# Nanobody variants against a YlxR family protein

The target was a YlxR family protein from a Chloroflexota bacterium.

Target sequence: MQLAEPERTCVGCRQVKPKRELVRVVATETGAEADLSGRRPGRGAYLCRQDVCWREAARRRSLDRALHLKLDSNDWSRLRAGILTELSSQAR

Starting nanobody (VHH), numbered sequentially along the chain: QLQLVESGGGLVQAGGSLRLSCTASGSTYVMGWFRQGPGKEREFVAVIVVPGGTTYYVDSVKGRFTISRDNAKNTLYLQMNSLKSEDTAVYYCAALRPSDFLRVYWGKGTRVTVSS

In silico complex, binder last:
Amino acid sequence: MQLAEPERTCVGCRQVKPKRELVRVVATETGAEADLSGRRPGRGAYLCRQDVCWREAARRRSLDRALHLKLDSNDWSRLRAGILTELSSQAR
Amino acid sequence: QLQLVESGGGLVQAGGSLRLSCTASGSTYVMGWFRQGPGKEREFVAVIVVPGGTTYYVDSVKGRFTISRDNAKNTLYLQMNSLKSEDTAVYYCAALRPSDFLRVYWGKGTRVTVSS
């Protein structure tokens, strides 16, 4: 019995990719946050690890639709900053 | 590969000021400063999102520290004012590249010692 590698669609470029190549973003009570563990509860969506896909998702509002949120430029900046800060907290 | 080189650390009296620099060898997307004090885990200090220049700080340094970037020199700065003994740490530059957000690049660190 062989388990298939999980795949998800990037809401920026709309390509299907292995889950490990993507960043999960979840809706929370305060907005949208990166979920690097993949285990946070809530509505989630996936984006490639490349800036171009994040710009496209913002332009098309595809992340907003997937999370059922309205995201402004401050939300997008906070998401970007949060990736660095969350990665450093996972050093354990 | 992205290389990050910090400089500007040293010994300074409490209440004094110091400016740290970090030069990057290539394009960056998010850059930040982290520090590790004696016997402590590495902690977040400040971050700048390179497009747009938005900054975020840990509460304990707000009003005292300023992160900034010189795009032409590809250099990140941390201006540290009103230094306290609890700011004593090795300070690390960290960055994400635009092409891969899940790989953090780290410098080797620069030591800051604040004497009372």

All structures here were computed rather than measured, so every effect on binding is a prediction.

## CDR1 beside target Asp51 and Arg80

The substitution Y29W, in the binder's CDR1, raised predicted affinity. Tyr29 had hydrogen-bonded to target Asp51 and rested against both Asp51 and Arg80. Trp29 kept these interactions, reached target Trp54 and Ile83 as well, and added a backbone hydrogen bond to Arg80. An indole offers a broader nonpolar face than a phenol while still donating a hydrogen bond, although the extra contact was not necessarily the cause of the gain. This variant became the parent sequence, the design on which further substitutions were made.

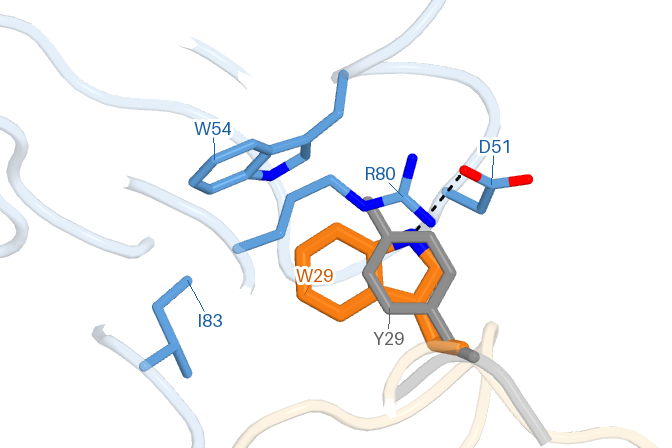
Y29W among target Asp51, Trp54, Arg80 and Ile83, with the old side chain in gray, the new one in orange and target residues in blue. These views use one predicted model apiece and draw its polar contacts as dashes; the text follows the consensus of the predictions, so the two can differ.

With W29S, predicted affinity stayed about level with that of the parent sequence. Ser29 gave up the indole's contacts and only grazed target Arg80, but the binder shifted its position. Binder Pro98 and Ser99 gained backbone hydrogen bonds to target Arg80 and Arg55, respectively, while binder Val47, Val49 and Thr54 lost interactions along the target helix that carries Arg80. The rearrangement may have compensated for the missing ring. Trp29 was retained.

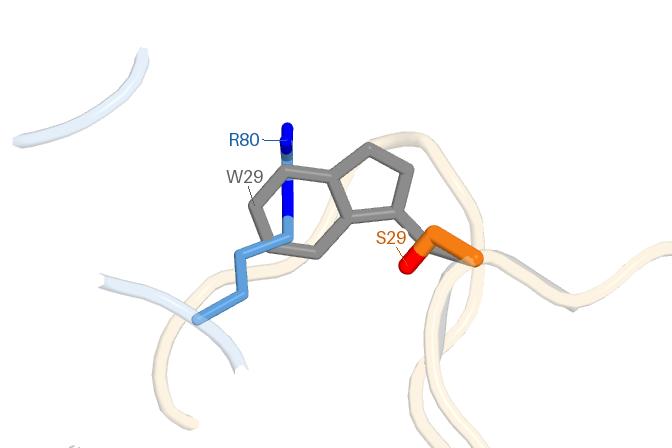
W29S beside target Arg80, with the parent binder superposed on the variant.

## CDR3 and its neighboring loops

The CDR3 variant P98E/D100E/F101H lowered predicted affinity sharply. Binder Pro98 had formed a main-chain hydrogen bond with target Asp51, which Glu98 hardly reached. Binder Phe101 had lain against target Arg49, Gln50 and Trp54, and His101 lost that packing. His101 and Glu100 both made backbone hydrogen bonds to Arg49, but Glu100 also brought its negative charge close to target Glu21. Elsewhere, binder Trp29 lost its hydrogen bonds. Charge repulsion and lost contacts could both have contributed, and the variant was set aside.

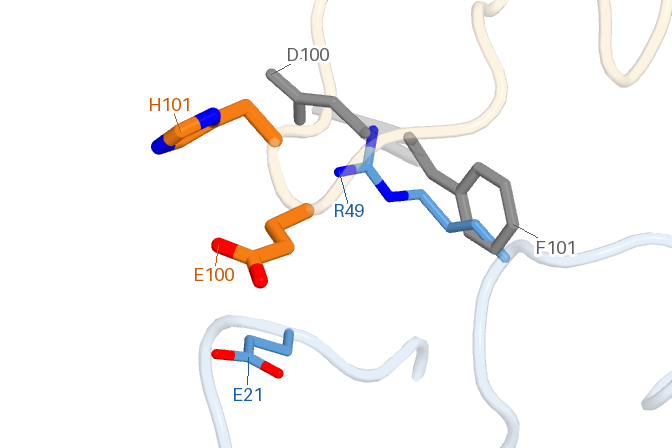
F101H and D100E with target Glu21 and Arg49, the parent binder overlaid on the variant.

L96R on its own caused a large fall in predicted affinity. Binder Leu96, near the start of CDR3, had sat against Ile83 and Leu84 on the target helix, and with arginine there the binder could not be placed reliably. The likely reason was that a long, charged side chain was a poor match for this nonpolar patch, where it would have to shed water. Leu96 stayed.

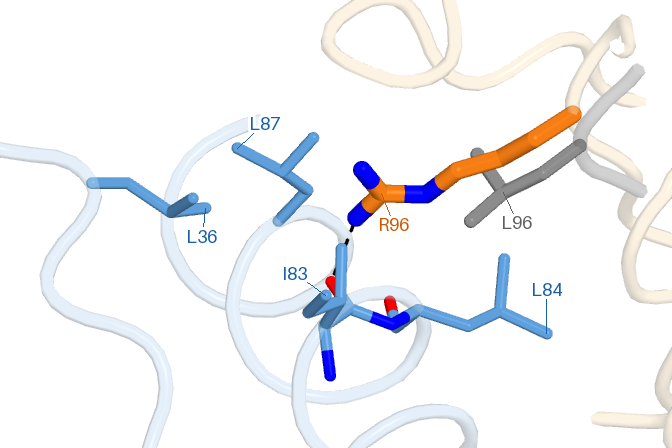
L96R with target Leu36, Ile83, Leu84 and Leu87.

For V49Q/D100Q/V104Y, predicted affinity fell steeply. In the parent sequence, Val49 of CDR2 had contacted target Ser77 and Arg80, Val104 had covered target Leu84 and Leu87, and Asp100 had only brushed target Arg49. The variant gave no dependable binding arrangement from which to read new contacts. Replacing compact valines with larger, more polar residues may have spoiled the fit along the helix, but the individual effects could not be separated. None of the substitutions was kept.

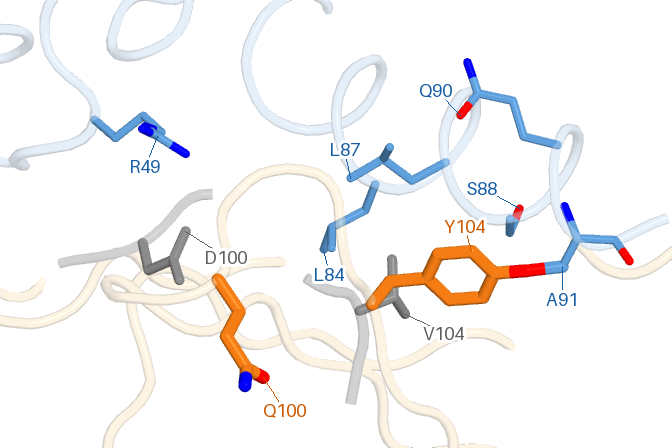
V104Y and D100Q with target Arg49, Leu84, Leu87, Ser88, Gln90 and Ala91.

Combining W29D/P98N/F101E sent predicted affinity far below that of the parent sequence. Binder Asp29 formed a salt bridge with target Arg80, but it lacked the indole's packing and lay near the like charge of target Asp51. Binder Asn98 did not keep the main-chain bond to Asp51, and Glu101 made only glancing contact with target Arg49, where phenylalanine had also covered Gln50 and Trp54. The new salt bridge was apparently too little to offset these changes, and the parent sequence stood.

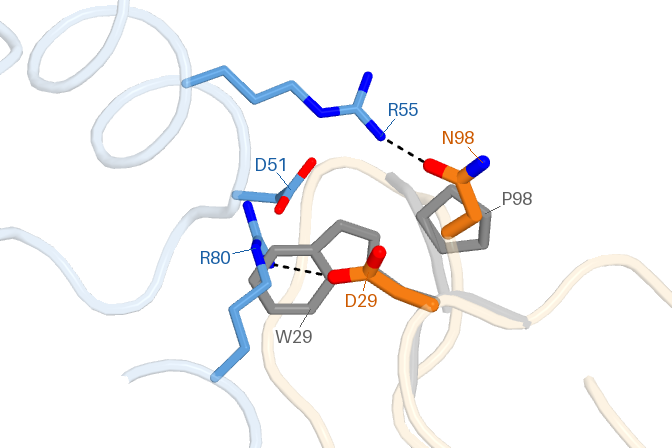
W29D and P98N with target Asp51, Arg55 and Arg80, the parent binder superposed on the variant.

## Aromatic side chains along the target helix

W29F left predicted affinity essentially unchanged. Phe29 still leaned on target Asp51 and Arg80, but it made no hydrogen bond to either and no longer reached Trp54 or Ile83. Binder Phe101 gained a backbone hydrogen bond to target Arg49, while binder Val30 lost contact with Arg80. Since both phenylalanine and serine matched tryptophan, the indole's contacts appeared dispensable, and they did not fully explain its advantage over tyrosine. The parent sequence kept Trp29.

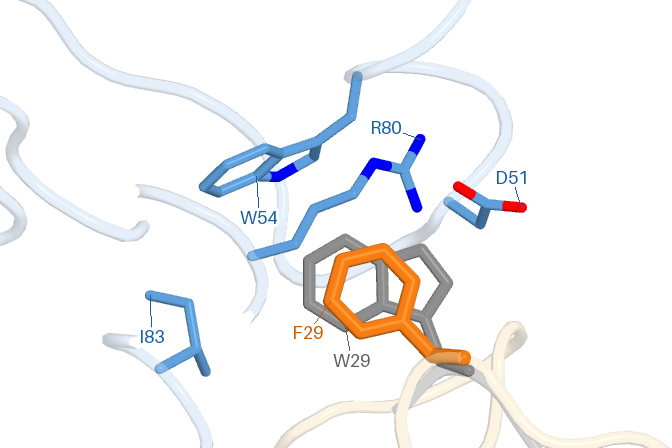
W29F among target Asp51, Trp54, Arg80 and Ile83.

With T54N/Y56T/V104F, predicted affinity fell. Binder Thr54 had hydrogen-bonded to target Ser77. Binder Tyr56 had lain across target Ser77, Arg78 and Ala81 while bonding to the backbone of Asn74 and Arg78. Neither Asn54 nor Thr56 held a lasting contact. At the other end of the helix, binder Phe104 added target Ile83 and Ser88 to the leucines that valine had covered. The losses around CDR2 plausibly outweighed that wider packing, and the variant was dropped.

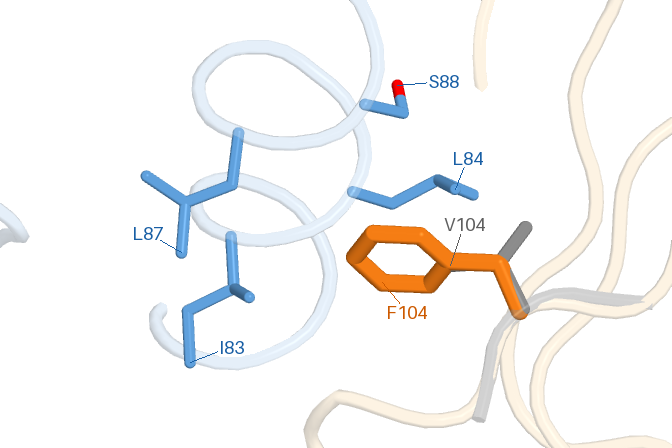
V104F with target Ile83, Leu84, Leu87 and Ser88, the parent binder overlaid on the variant.

## The target's Arg49 loop and the interface margins

After the single CDR3 substitution D100N, predicted affinity rose. Asp100 had formed a salt bridge with target Arg49 in the starting model, but scarcely met it in the parent sequence. Asn100 engaged Arg49 through a hydrogen bond between the two main chains. Asparagine is close to aspartate in shape and carries no charge, so it may have let this version of the loop settle differently against the target. D100N joined Y29W in the parent sequence.

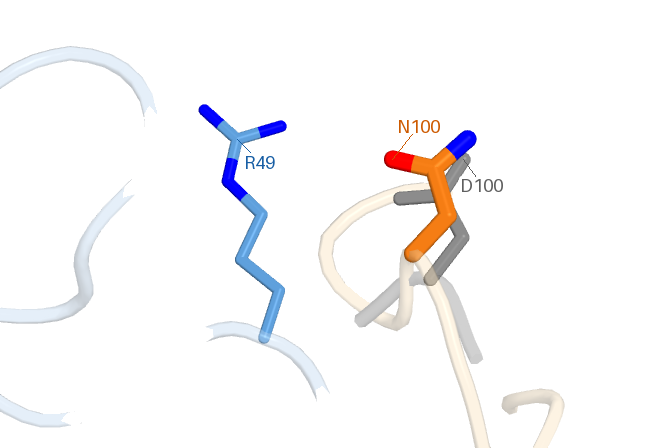
D100N beside target Arg49.

The variant G32L/P51I/R103N brought a large drop in predicted affinity. Binder Gly32 and Pro51 had been in only marginal contact with target Leu84 and Arg80, respectively, and binder Arg103 had lacked a consistent partner. The modeled complex was too uncertain to interpret, so contacts did not explain the loss. Leucine may have crowded the space left by glycine, or removing proline may have altered the shape of CDR2. These substitutions were not carried forward.

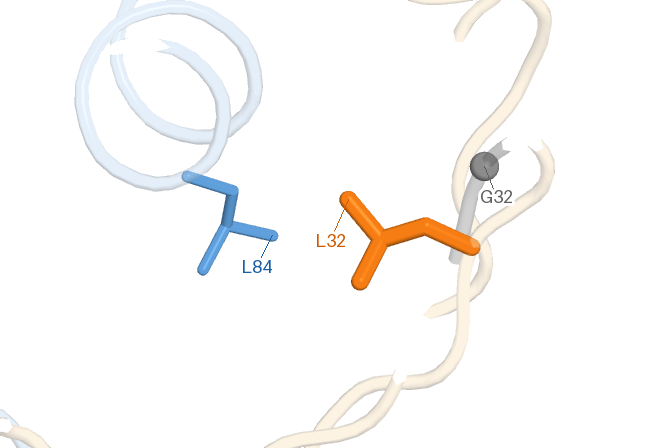
G32L beside target Leu84.

T54A/F101V/L102T produced a rise in predicted affinity. Binder Ala54 gave up the hydrogen bond to target Ser77. Binder Val101 stayed against target Arg49 and Trp54, let go of Gln50, and took over the main-chain bond to Arg49 from binder Asn100. Binder Thr102 kept contact with Arg49 but lost leucine's reach to target Val23. Meanwhile, binder Pro98 and Asn100 settled against target Asp51 and Arg49, respectively. Smaller, beta-branched side chains may have helped CDR3 fit this surface, though no single substitution could be credited. All three entered the parent sequence.

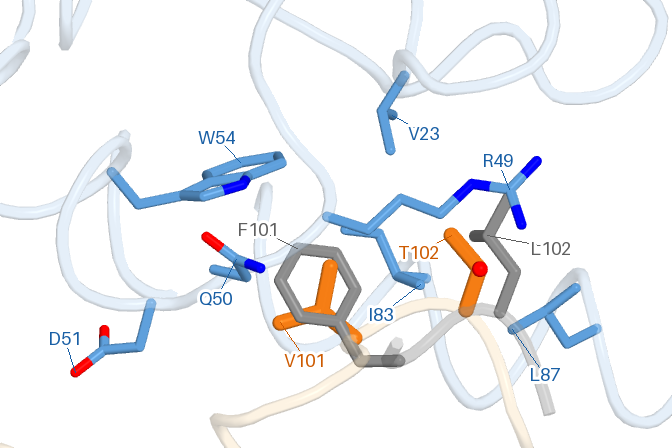
F101V and L102T with target Val23, Arg49, Gln50, Asp51, Trp54, Ile83 and Leu87.

## The tip and base of CDR3

P98N made no appreciable difference to predicted affinity. Asn98 preserved proline's packing and main-chain bond with target Asp51 and added a side-chain hydrogen bond to it. Such a bond often gains little because it replaces bonds to water. Asparagine was thus tolerated here, which suggested that the earlier fall with W29D/P98N/F101E owed more to the acidic substitutions, although the surrounding loop had since changed. Pro98 was retained.

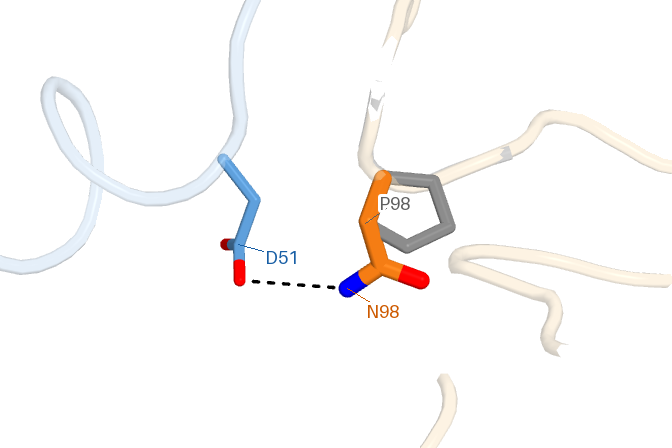
P98N beside target Asp51.

With S99D, predicted affinity held steady. Like serine, binder Asp99 only skimmed target Arg49 and Gln50, and it formed no salt bridge with the arginine. Neighboring binder Asn100 lost its packing against Arg49 at no evident cost. Position 99 seemed too peripheral for a negative charge to matter, and serine stayed.

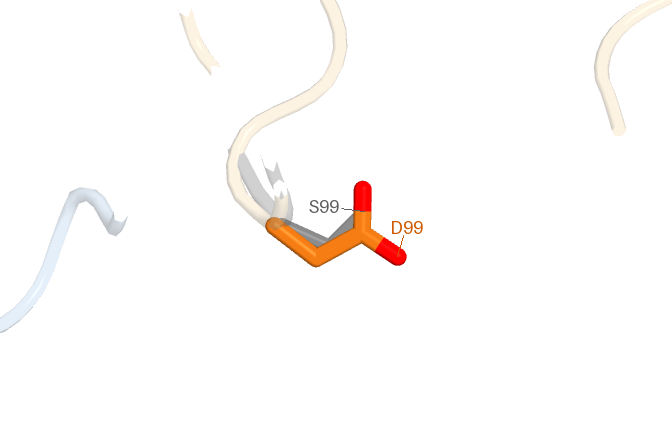
S99D in the binder, with no target residue near enough to be drawn.

Shortening a CDR3 side chain through T102A left predicted affinity about where it was. Ala102 rested against target Arg49 as threonine had. The hydroxyl and extra methyl group therefore appeared unnecessary for this contact. The parent sequence kept Thr102.

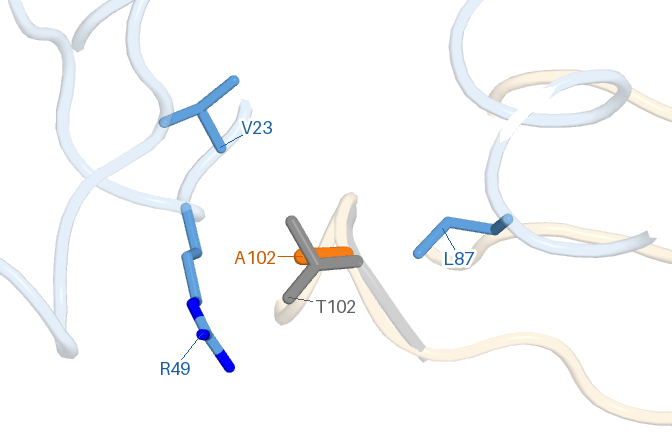
T102A with target Val23, Arg49 and Leu87.

R103Q was roughly neutral for predicted affinity. Binder Arg103 had made only faint contact with target Leu87, and Gln103 had no persistent partner. The positive charge seemed to contribute little to the modeled interface, and the substitution was not adopted.

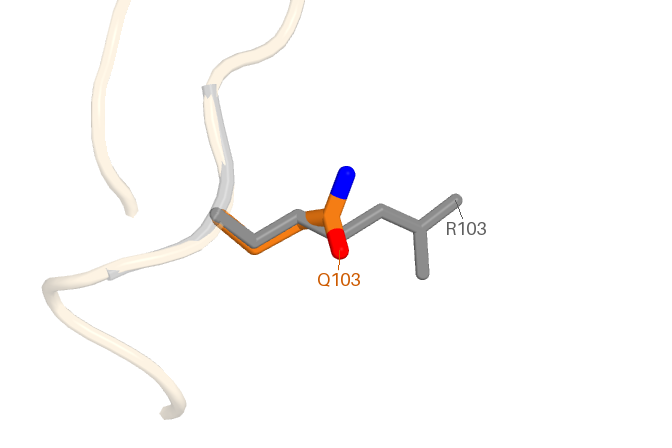
R103Q in the binder, with no target residue within drawing range.

A94V, at the base of CDR3, gave much the same predicted affinity as the parent sequence. Val94 pressed against target Leu84, which alanine had hardly reached, and binder Val47 and Trp106 gained contacts with target Thr85 and Ala91, respectively. However, binder Phe34 lost contact with Leu84, as did binder Asn100 with target Arg49. The added bulk appeared to redistribute packing without improving it, so Ala94 remained.

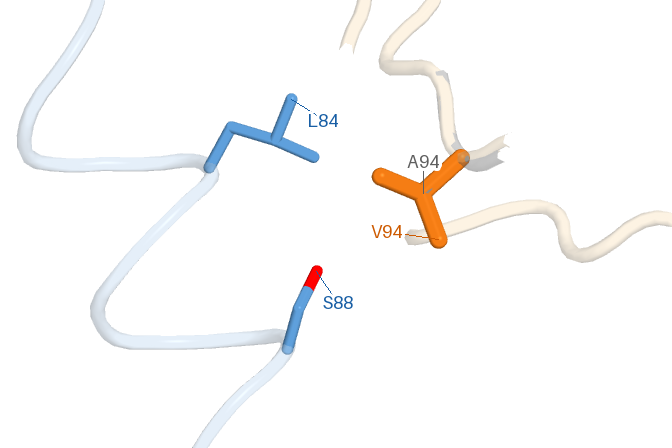
A94V with target Leu84 and Ser88.

The reversion N100D had no clear effect on predicted affinity. Asp100 lay against target Arg49 as asparagine had, and binder Ser99 gained a backbone hydrogen bond to target Gln50. The earlier benefit of asparagine thus seemed to depend on its neighbors. With binder Val101 now supplying the main-chain bond to Arg49, the choice between amide and acid may have mattered less. Asn100 was kept.

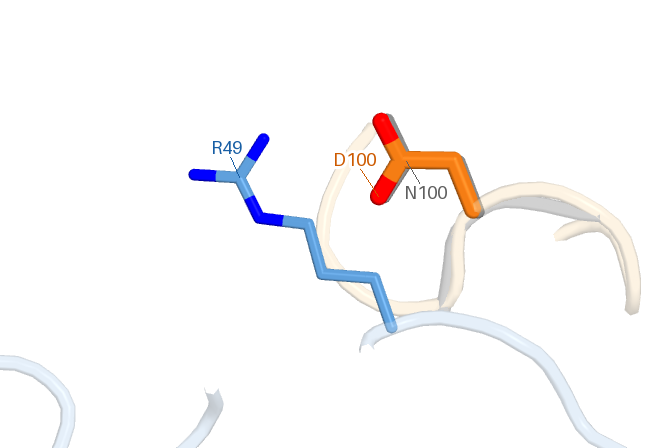
N100D beside target Arg49.

For S99K, predicted affinity neither rose nor fell appreciably. Binder Lys99 remained at the fringe of target Arg49 and Gln50, and binder Asn100 again lost its packing against Arg49. Serine, aspartate and lysine had all performed alike, consistent with a side chain that took little part in the interface. The parent sequence was unchanged.

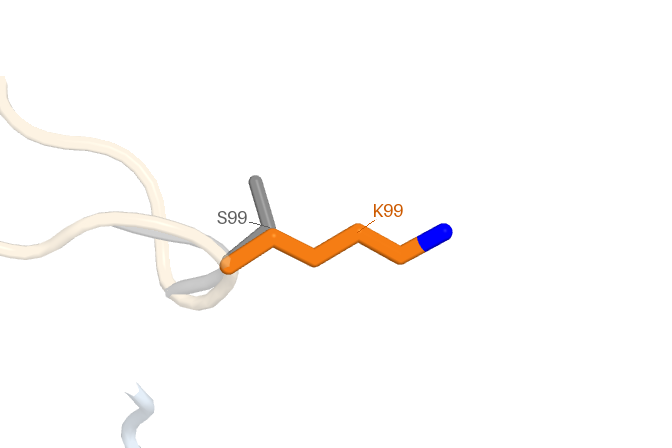
S99K in the binder, with no target residue close enough to be shown.

## The whole interface

The best design carried Y29W/T54A/D100N/F101V/L102T. Its predicted affinity was far above that of the starting nanobody, and its interface was modeled with confidence.

Final sequence: QLQLVESGGGLVQAGGSLRLSCTASGSTWVMGWFRQGPGKEREFVAVIVVPGGATYYVDSVKGRFTISRDNAKNTLYLQMNSLKSEDTAVYYCAALRPSNVTRVYWGKGTRVTVSS

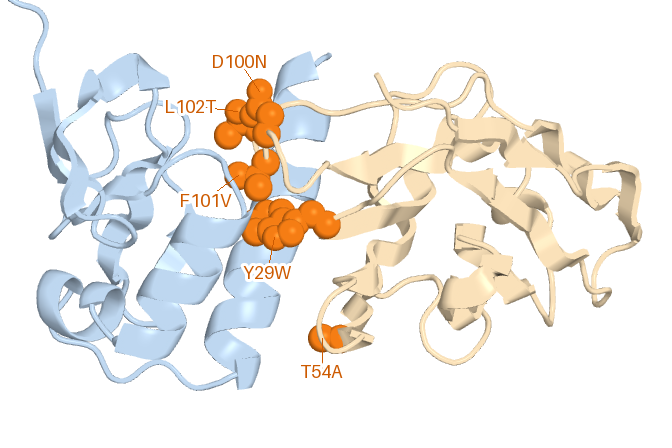
The final complex, with the target in pale blue, the binder in pale orange and the side chains that differ from the start as orange spheres.

The predictions favored a binder that covered the target helix from Ser77 to Ser88 with mostly nonpolar side chains. Binder Leu96 and Val104 met the patch formed by target Ile83, Leu84 and Leu87, supported along the helix by binder Val30, Phe34, Phe44, Val47, Val49 and Trp106. Binder Tyr56 supplied a ring against the helix and a hydrogen bond to the backbone of target Arg78. At binder position 29, between target Asp51 and Arg80, tryptophan was preferred to tyrosine, though phenylalanine did about as well, as did serine with a shift of the binder.

Along target Arg49 to Trp54, the models favored a CDR3 that made main-chain hydrogen bonds from position 98 to Asp51 and from position 101 to Arg49. Compact residues suited this binder loop: proline or asparagine at 98, asparagine at 100 (or aspartate in the final loop), valine at 101, and threonine or alanine at 102. Binder positions 99 and 103 tolerated changes of charge.

The predictions argued most directly against arginine at binder position 96. On the less specific evidence of combined substitutions, they also disfavored acidic residues at 29 and 101, glutamates at 98 and 100, larger polar replacements for Val49 and Val104, the loss of Tyr56, and bulky replacements for Gly32 and Pro51.